The target is a YaeQ family protein from Neiella.

Target sequence: MALKATILKANLSIADMDRHHYQDYQLTIAQHPSETDRRVMLRLLAFAVLADDNLQFCKGLSTDDEPDLWQLHDNGTIEQWVELGTPDPKRLKKACHKAQQVHLFCYGDNAVTVWYSQHQQAVESLKNLTILQIHDDELDALTQLVKRSMNLSLTQQEGQWMITDQESTTTVELLVRQHSH

Starting binder sequence: QEIGGFSEAEAEELVRLLQEDPKAAKEFMRRKAMELRKQNPNYRGMQFYVEENVAFLPLADQPDQYLFIEDGQYRVVSDDELMRLMDEAAQQ

Modelled complex:
Amino acid sequence: MALKATILKANLSIADMDRHHYQDYQLTIAQHPSETDRRVMLRLLAFAVLADDNLQFCKGLSTDDEPDLWQLHDNGTIEQWVELGTPDPKRLKKACHKAQQVHLFCYGDNAVTVWYSQHQQAVESLKNLTILQIHDDELDALTQLVKRSMNLSLTQQEGQWMITDQESTTTVELLVRQHSH
Amino acid sequence: QEIGGFSEAEAEELVRLLQEDPKAAKEFMRRKAMELRKQNPNYRGMQFYVEENVAFLPLADQPDQYLFIEDGQYRVVSDDELMRLMDEAAQQ
Repeated sequence: MALKATILKANLSIADMDRHHYQDYQLTIAQHPSETDRRVMLRLLAFAVLADDNLQFCKGLSTDDEPDLWQLHDNGTIEQWVELGTPDPKRLKKACHKAQQVHLFCYGDNAVTVWYSQHQQAVESLKNLTILQIHDDELDALTQLVKRSMNLSLTQQEGQWMITDQESTTTVELLVRQHSH
Repeated sequence: QEIGGFSEAEAEELVRLLQEDPKAAKEFMRRKAMELRKQNPNYRGMQFYVEENVAFLPLADQPDQYLFIEDGQYRVVSDDELMRLMDEAAQQ
């Protein structure tokens, strides 16, 4: 018998003014039983930040061979590899060798602090790695929007995301911990 | 015949791959999604699910419907039916 996930529907209207990306997406996302609402909402935000018609959700939990999201070219090369959390740097190093660009969306203010104290030099050597952090207060506010069927407007200008459903608005400003170079 | 961009043969091959070689099943679904996107720019197959003999992937031209594969069989389900099936399995 297969392990089943909860299905969430997310209709995203994205207006990213810095990328000039204006697109609606109708998404059906599998939330594995071990995946928190915080993590699934960060997956949706990461999708919006990097949105492209070729960007795909994987099964929602990272495995050795698959990220949380990736973008594949027709020729099989991996254009973008997206990780969430505070992974082992060995995993990030492998991803950076496989993909043209790697994006890490880290969360958990204390966990991120500990992770950097242990791994900063290793991750700073990775030239095609971008690290973005969402702070706990913003992630908690974003997580209050979680529903089985979501309709979200996400707009971004000058590094600030405004996320609106029918009843509330929250803002997220992702902290850039590391730029790719 | 055609099942929202899948031939019957393609659906049967995916059922076989899911049981025999799940990694190949994932690659098949990935390549198929890219093929469908080329034919229909509005195709929103940006996700699929593959775990332990269960898989689903959106149909082309029918965005609220899915090819759903379980227990060596495939069928078309709505998103509401998909949600119900996944919820029932999680409760087991």

Nothing here is measured: every structure and every outcome is a computed prediction.

## Variant 1

Q: What happens when the binder changes Y to T at position 49 and P to N at position 63?

A: The pair is predicted to be strongly deleterious. In the starting design, loop residue Y49 rests against target A5 and A30, while P63 only grazes target Q26. The variant has no reliable pose, but threonine may be too small to replace the ring.

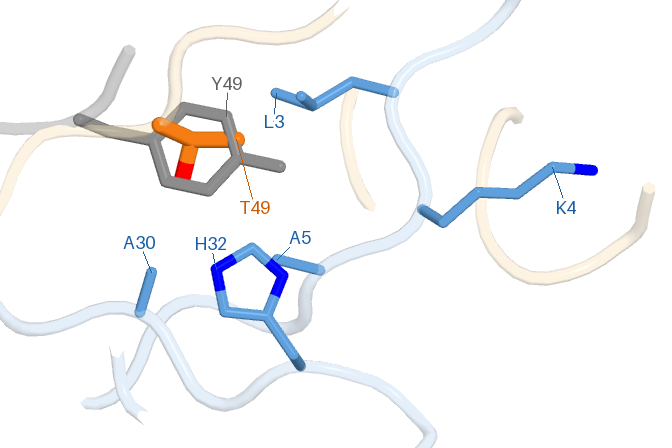
Binder Y to T at position 49, old side chain gray and new orange, with target residues including A5 and A30 in blue. Here and below, any dashes link polar atoms that lie close in one sampled model; the text counts only contacts that most of the models share.

## Variant 2

Q: What about Q to K at position 19 with A to D at position 89?

A: These changes are predicted to be neutral and are not kept. Binder position 19, in helix 1, makes no lasting target contact either way. Position 89, in helix 3, trades target K4 for M1, and binder M46 picks up target L27.

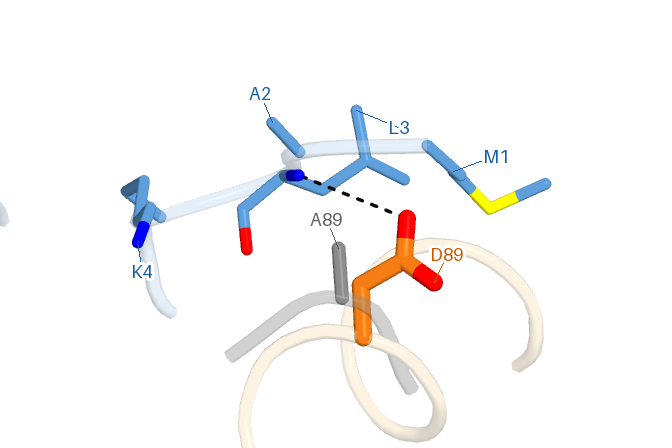
A to D at binder position 89, with target M1, A2, L3 and K4.

## Variant 3

Q: How do Y to I at position 49 and L to D at position 82 fare?

A: They are computed to be highly unfavorable, and the binder cannot be placed with confidence. Isoleucine may not reproduce the tyrosine's fit against target A5 and A30. Binder L82 has no stable target contact, so any cost of a charge there might lie in the folding of helix 3.

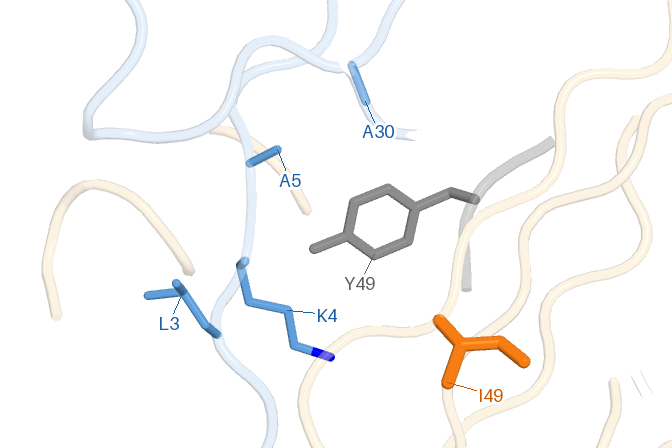
Y to I at binder position 49, overlaid on the earlier pose, with target A5 and A30.

## Variant 4

Q: What follows from R to K at position 30 and L to N at position 82?

A: A strongly deleterious effect is predicted. Binder R30, in helix 2, forms a salt bridge with target E66 and lies against W70 and L72. Lysine keeps the charge but lacks arginine's flat head group. With the new pose uncertain and L82 also replaced, the cause stays open.

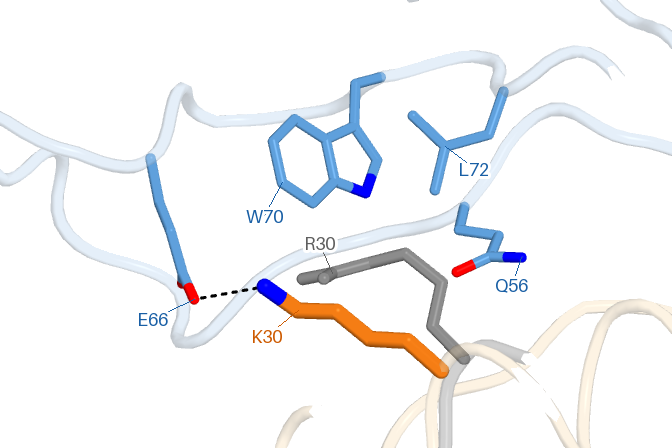
R to K at binder position 30, with target E66, W70 and L72.

## Variant 5

Q: And A to K at position 33 with K to M at position 38?

A: This variant is computed to be unfavorable. In the incumbent's helix 2, A33 brushes target Q56 and K38 pairs with target D74. Methionine cannot form that salt bridge, a plausible cost, though no dependable pose shows the result.

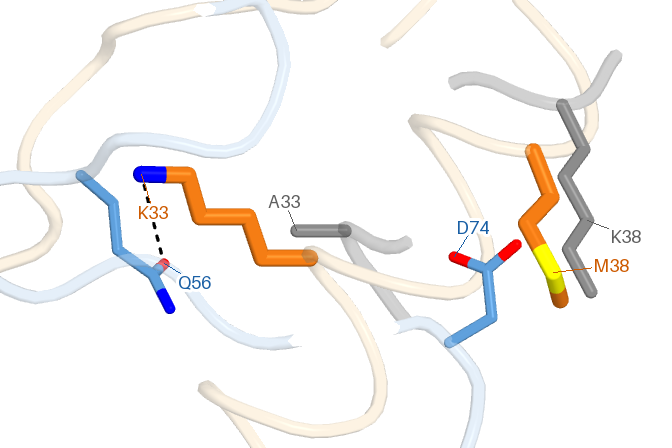
A to K at binder position 33 and K to M at 38, with target Q56 and D74.

## Variant 6

Q: What do K to N at position 26 and G to N at position 45 do?

A: They are predicted to be deleterious. Binder position 26 exchanges its salt bridge to target E66 for a hydrogen bond. Loop residue N45 meets target Y25, but binder R37 loses its hold on target D53. The losses at these two acidic residues may outweigh the new packing.

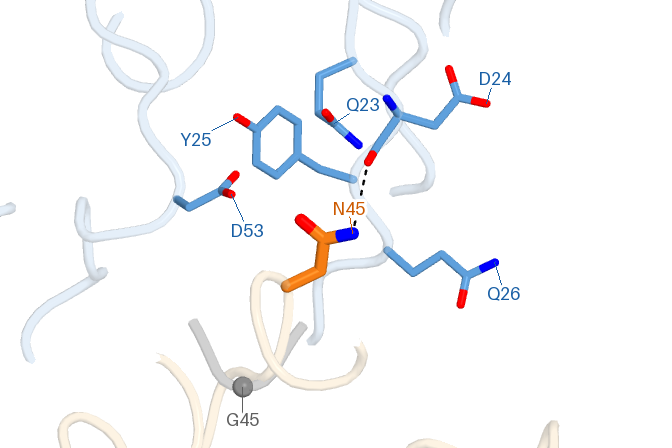
G to N at binder position 45, the old binder overlaid on the new pose, with target Y25 and D53.

## Variant 7

Q: How about P to N at position 63 with D to H at position 87?

A: The combination is computed to be unfavorable, and its pose is unresolved. Binder D87, in helix 3, forms a salt bridge with target R148, for which histidine lacks the negative charge. Removing the proline might also loosen its loop.

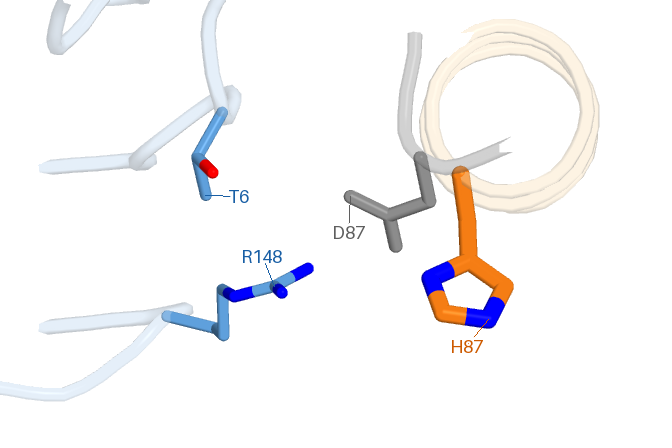
D to H at binder position 87, with target T6 and R148.

## Variant 8

Q: What comes of F to M at position 48 and E to Y at position 70?

A: The predicted effect is neutral, so the incumbent stays. Binder position 48 only skims target Q56, and also F57 as methionine, while strand position 70 holds no consistent contact. Binder E52 leaves target A2 at little apparent cost.

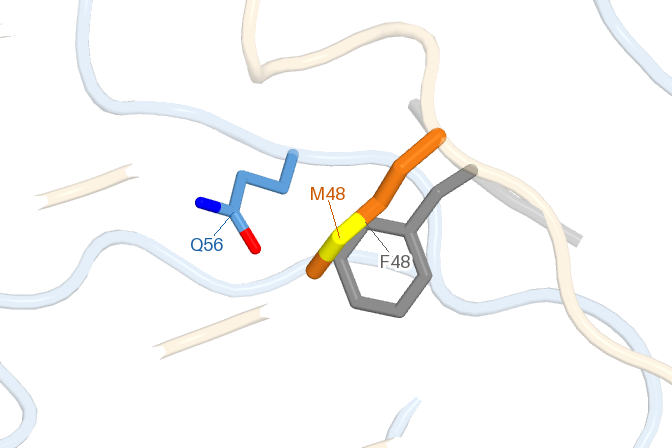
F to M at binder position 48, with target Q56.

## Variant 9

Q: What is the effect of M to K at position 34 and Y to L at position 49?

A: It is predicted to be deleterious. Binder M34 lies across target L72, H73 and D74, where lysine would add charge to a partly nonpolar contact. Leucine removes the ring facing target A5 and A30. Either could matter, and the variant gives no trustworthy pose.

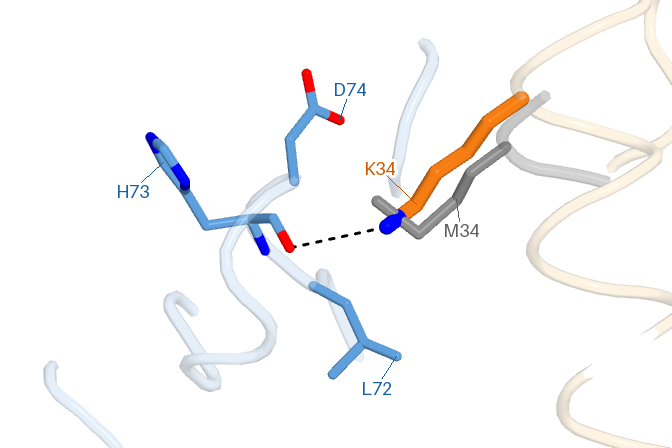
M to K at binder position 34, with target L72, H73 and D74.

## Variant 10

Q: How do M to Q at position 34 and M to Y at position 46 compare with the incumbent?

A: Together they are predicted to be neutral, and neither is kept. Binder Q34 barely reaches target L72 and H73. Binder position 46, formerly marginal, now packs against target Y25, L27, F47 and D53 and forms a backbone hydrogen bond with F57. Gain and loss may cancel.

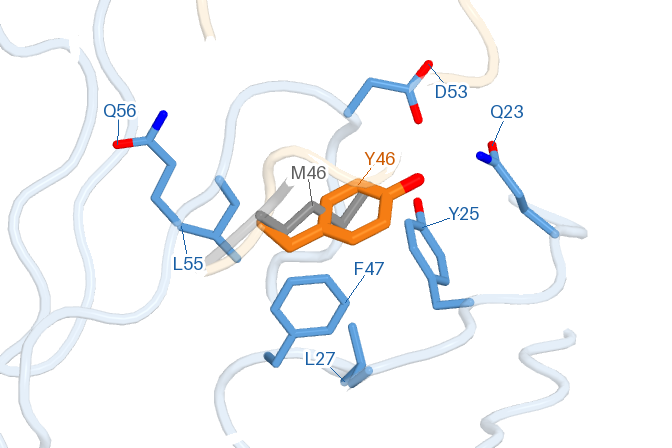
M to Y at binder position 46, with target Y25, L27, F47 and D53.

## Variant 11

Q: What about R to Y at position 30 with M to W at position 34?

A: The two aromatics are computed to be unfavorable. Binder Y30 meets target Q56 and W70 but offers E66 a hydrogen bond instead of a salt bridge. Binder W34 retains only target D74, and packing on target D53 and A2 disappears elsewhere. The rings may fit this face of helix 2 poorly.

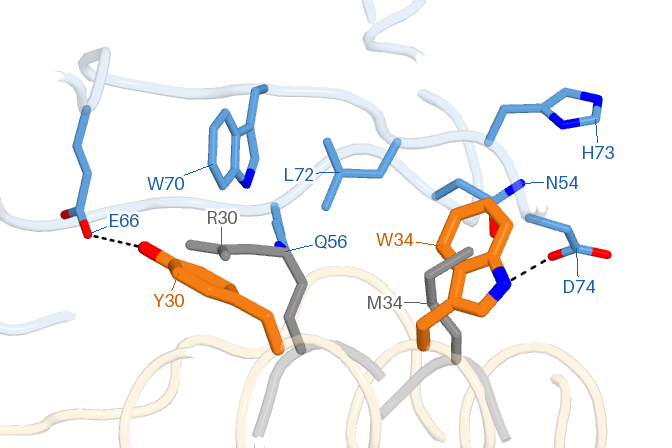
R to Y at binder position 30 and M to W at 34, with target E66, W70, L72 and D74.

## Variant 12

Q: And R to L at position 30 with E to H at position 51?

A: This pair is predicted to be deleterious. Binder L30 preserves the packing on target W70 and L72 but loses the E66 salt bridge, while position 51 moves from target L3 to L61. Losing either charge could be responsible.

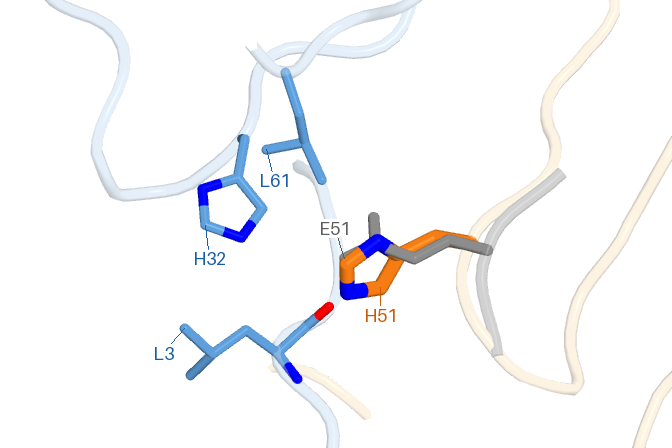
E to H at binder position 51, with target L3, H32 and L61.

## Variant 13

Q: What do V to Y at position 54 and A to G at position 89 do?

A: They are predicted to be beneficial, and this variant becomes the incumbent. Where binder V54 hardly reaches target K4, the longer tyrosine packs against it and hydrogen-bonds to the A5 backbone. Binder G89 replaces packing on target K4 with a backbone hydrogen bond. Both may help anchor the target's N-terminal stretch.

The binder also shifts: its P22 gains target L61 and its Y49 gains K59 and G60, while some packing on target L72, D74 and A2 is lost.

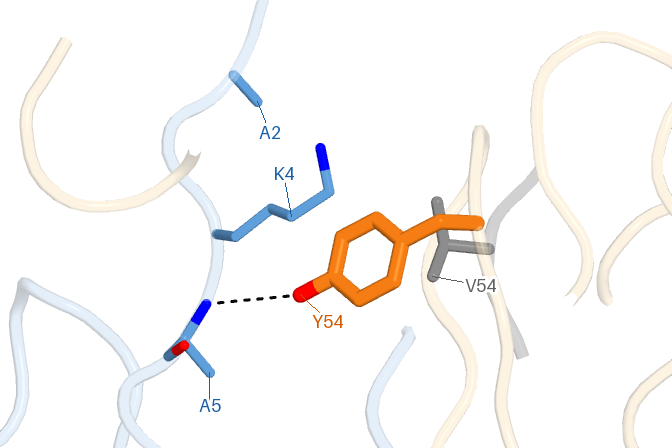
V to Y at binder position 54, with target A2, K4 and A5.

## Variant 14

Q: What follows from K to G at position 23 and Y to T at position 54?

A: The result is computed to be unfavorable. Binder T54 still touches target K4 but loses the bond to A5, and the recent P22 and Y49 gains vanish, suggesting that tyrosine's reach matters. Glycine gives up faint contacts with target L61 and T63 and may destabilize helix 2.

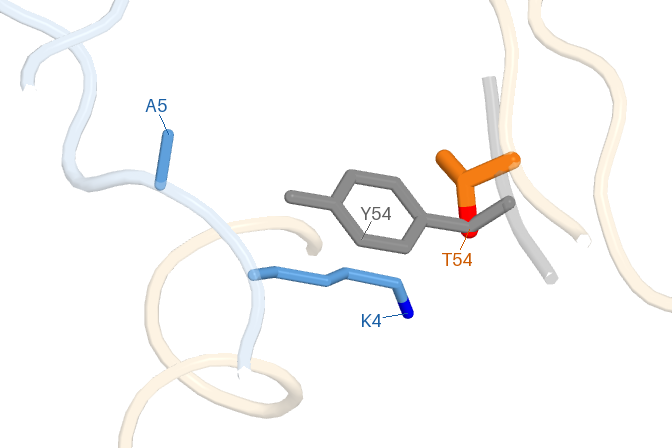
Y to T at binder position 54, with target K4 and A5.

## Variant 15

Q: How do E to S at position 51 and Q to L at position 91 fare?

A: They are predicted to be deleterious. The incumbent's E51 lies against target G60 and hydrogen-bonds to the L61 backbone, which serine seems too short to do. Binder position 91 loses only a glancing contact with target L3, and binder M83 slips off target R148.

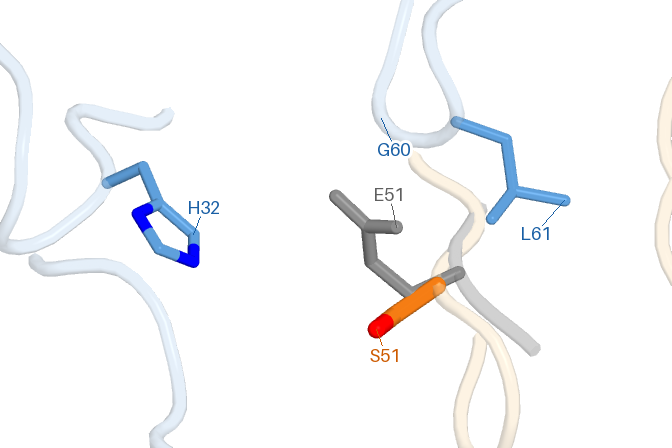
E to S at binder position 51, with target H32, G60 and L61.

## Variant 16

Q: What comes of K to E at position 23 and A to S at position 90?

A: The pair is computed to be highly favorable, and both changes carry forward. Binder S90 settles against target A5, where alanine only brushes target residues 3 to 6. Binder E23 makes no lasting contact, dropping lysine's light touch on target L61 and T63.

The binder repositions, bringing its R30 and M34 onto target L72, and M34 onto H73. Its R30 loses the salt bridge to target E66, its P22 leaves L61 and its Y49 leaves A5. Better seating of helix 2 may contribute, but the contacts do not fully explain so large a gain.

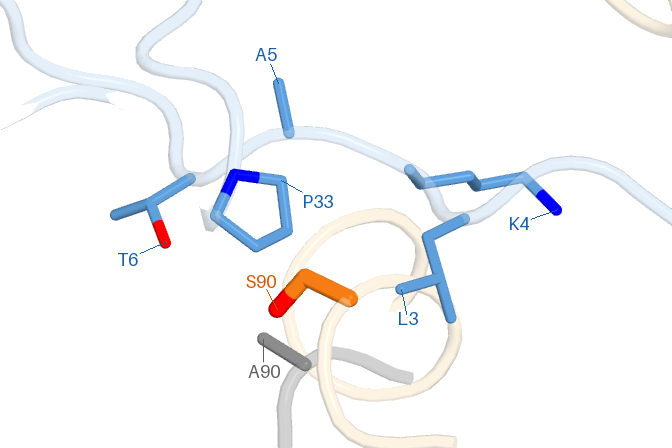
A to S at binder position 90, with target K4, A5, T6 and P33.

## Variant 17

Q: What about R to E at position 31 with G to N at position 45?

A: These changes are predicted to be strongly deleterious. The incumbent's G45 forms a backbone hydrogen bond with target D53, whereas asparagine meets target L27. Binder position 31 loses its slight contact with target D74, which glutamate may repel. The pose moves, adding contacts with target N54 and Q56 but breaking binder K26's salt bridge to E66 and some packing on L72 and H73.

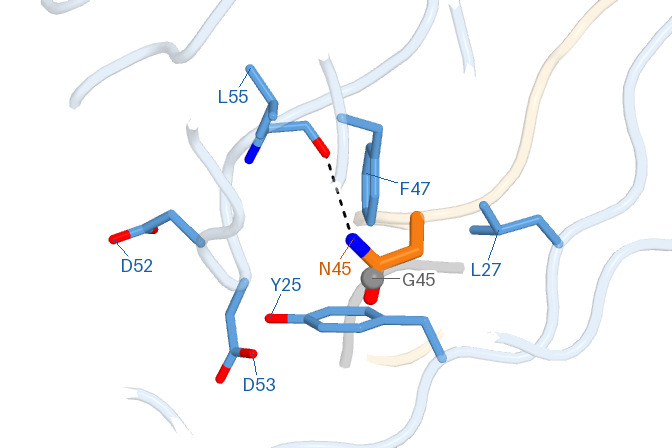
G to N at binder position 45, with target Y25, L27 and D53.

## The resulting design

Variant 16 is the best overall, computed to be far more favorable than the start. It carries K to E at position 23, V to Y at 54, A to G at 89 and A to S at 90. These arrive in pairs, so none earns credit alone.

Final sequence: QEIGGFSEAEAEELVRLLQEDPEAAKEFMRRKAMELRKQNPNYRGMQFYVEENYAFLPLADQPDQYLFIEDGQYRVVSDDELMRLMDEGSQQ

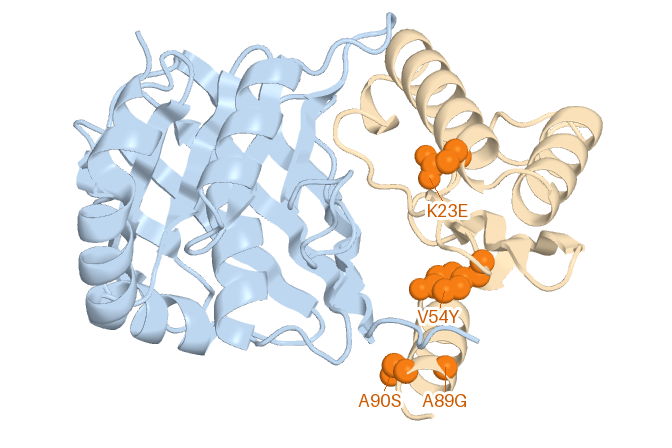
The final complex, target pale blue and binder pale orange, with changed side chains as orange spheres.

## What this target wants

Along target K4 to I7, the predictions favor aromatic binder Y54 and F56, nonpolar M83 and M86, and small G89 and S90. In the modelled interface, binder Y49 covers target T28, A30 and F57, while binder Q47 and Y66 add hydrogen bonds. Long, flexible binder R30 and M34 lie against target L72. Complementary charges complete the fit: binder K26, K38 and R44 pair with target E66, D74 and D53, and binder E70, D79 and D87 with target K4, K9 and R148.

With the caution that every change is tested alongside another, the predictions favor keeping the binder's Y49, R30, G45, P63 and L82, whose replacements all occur in unfavorable variants. They also argue against shortening E51 or Y54 and against removing the charge from K26, K38 or D87.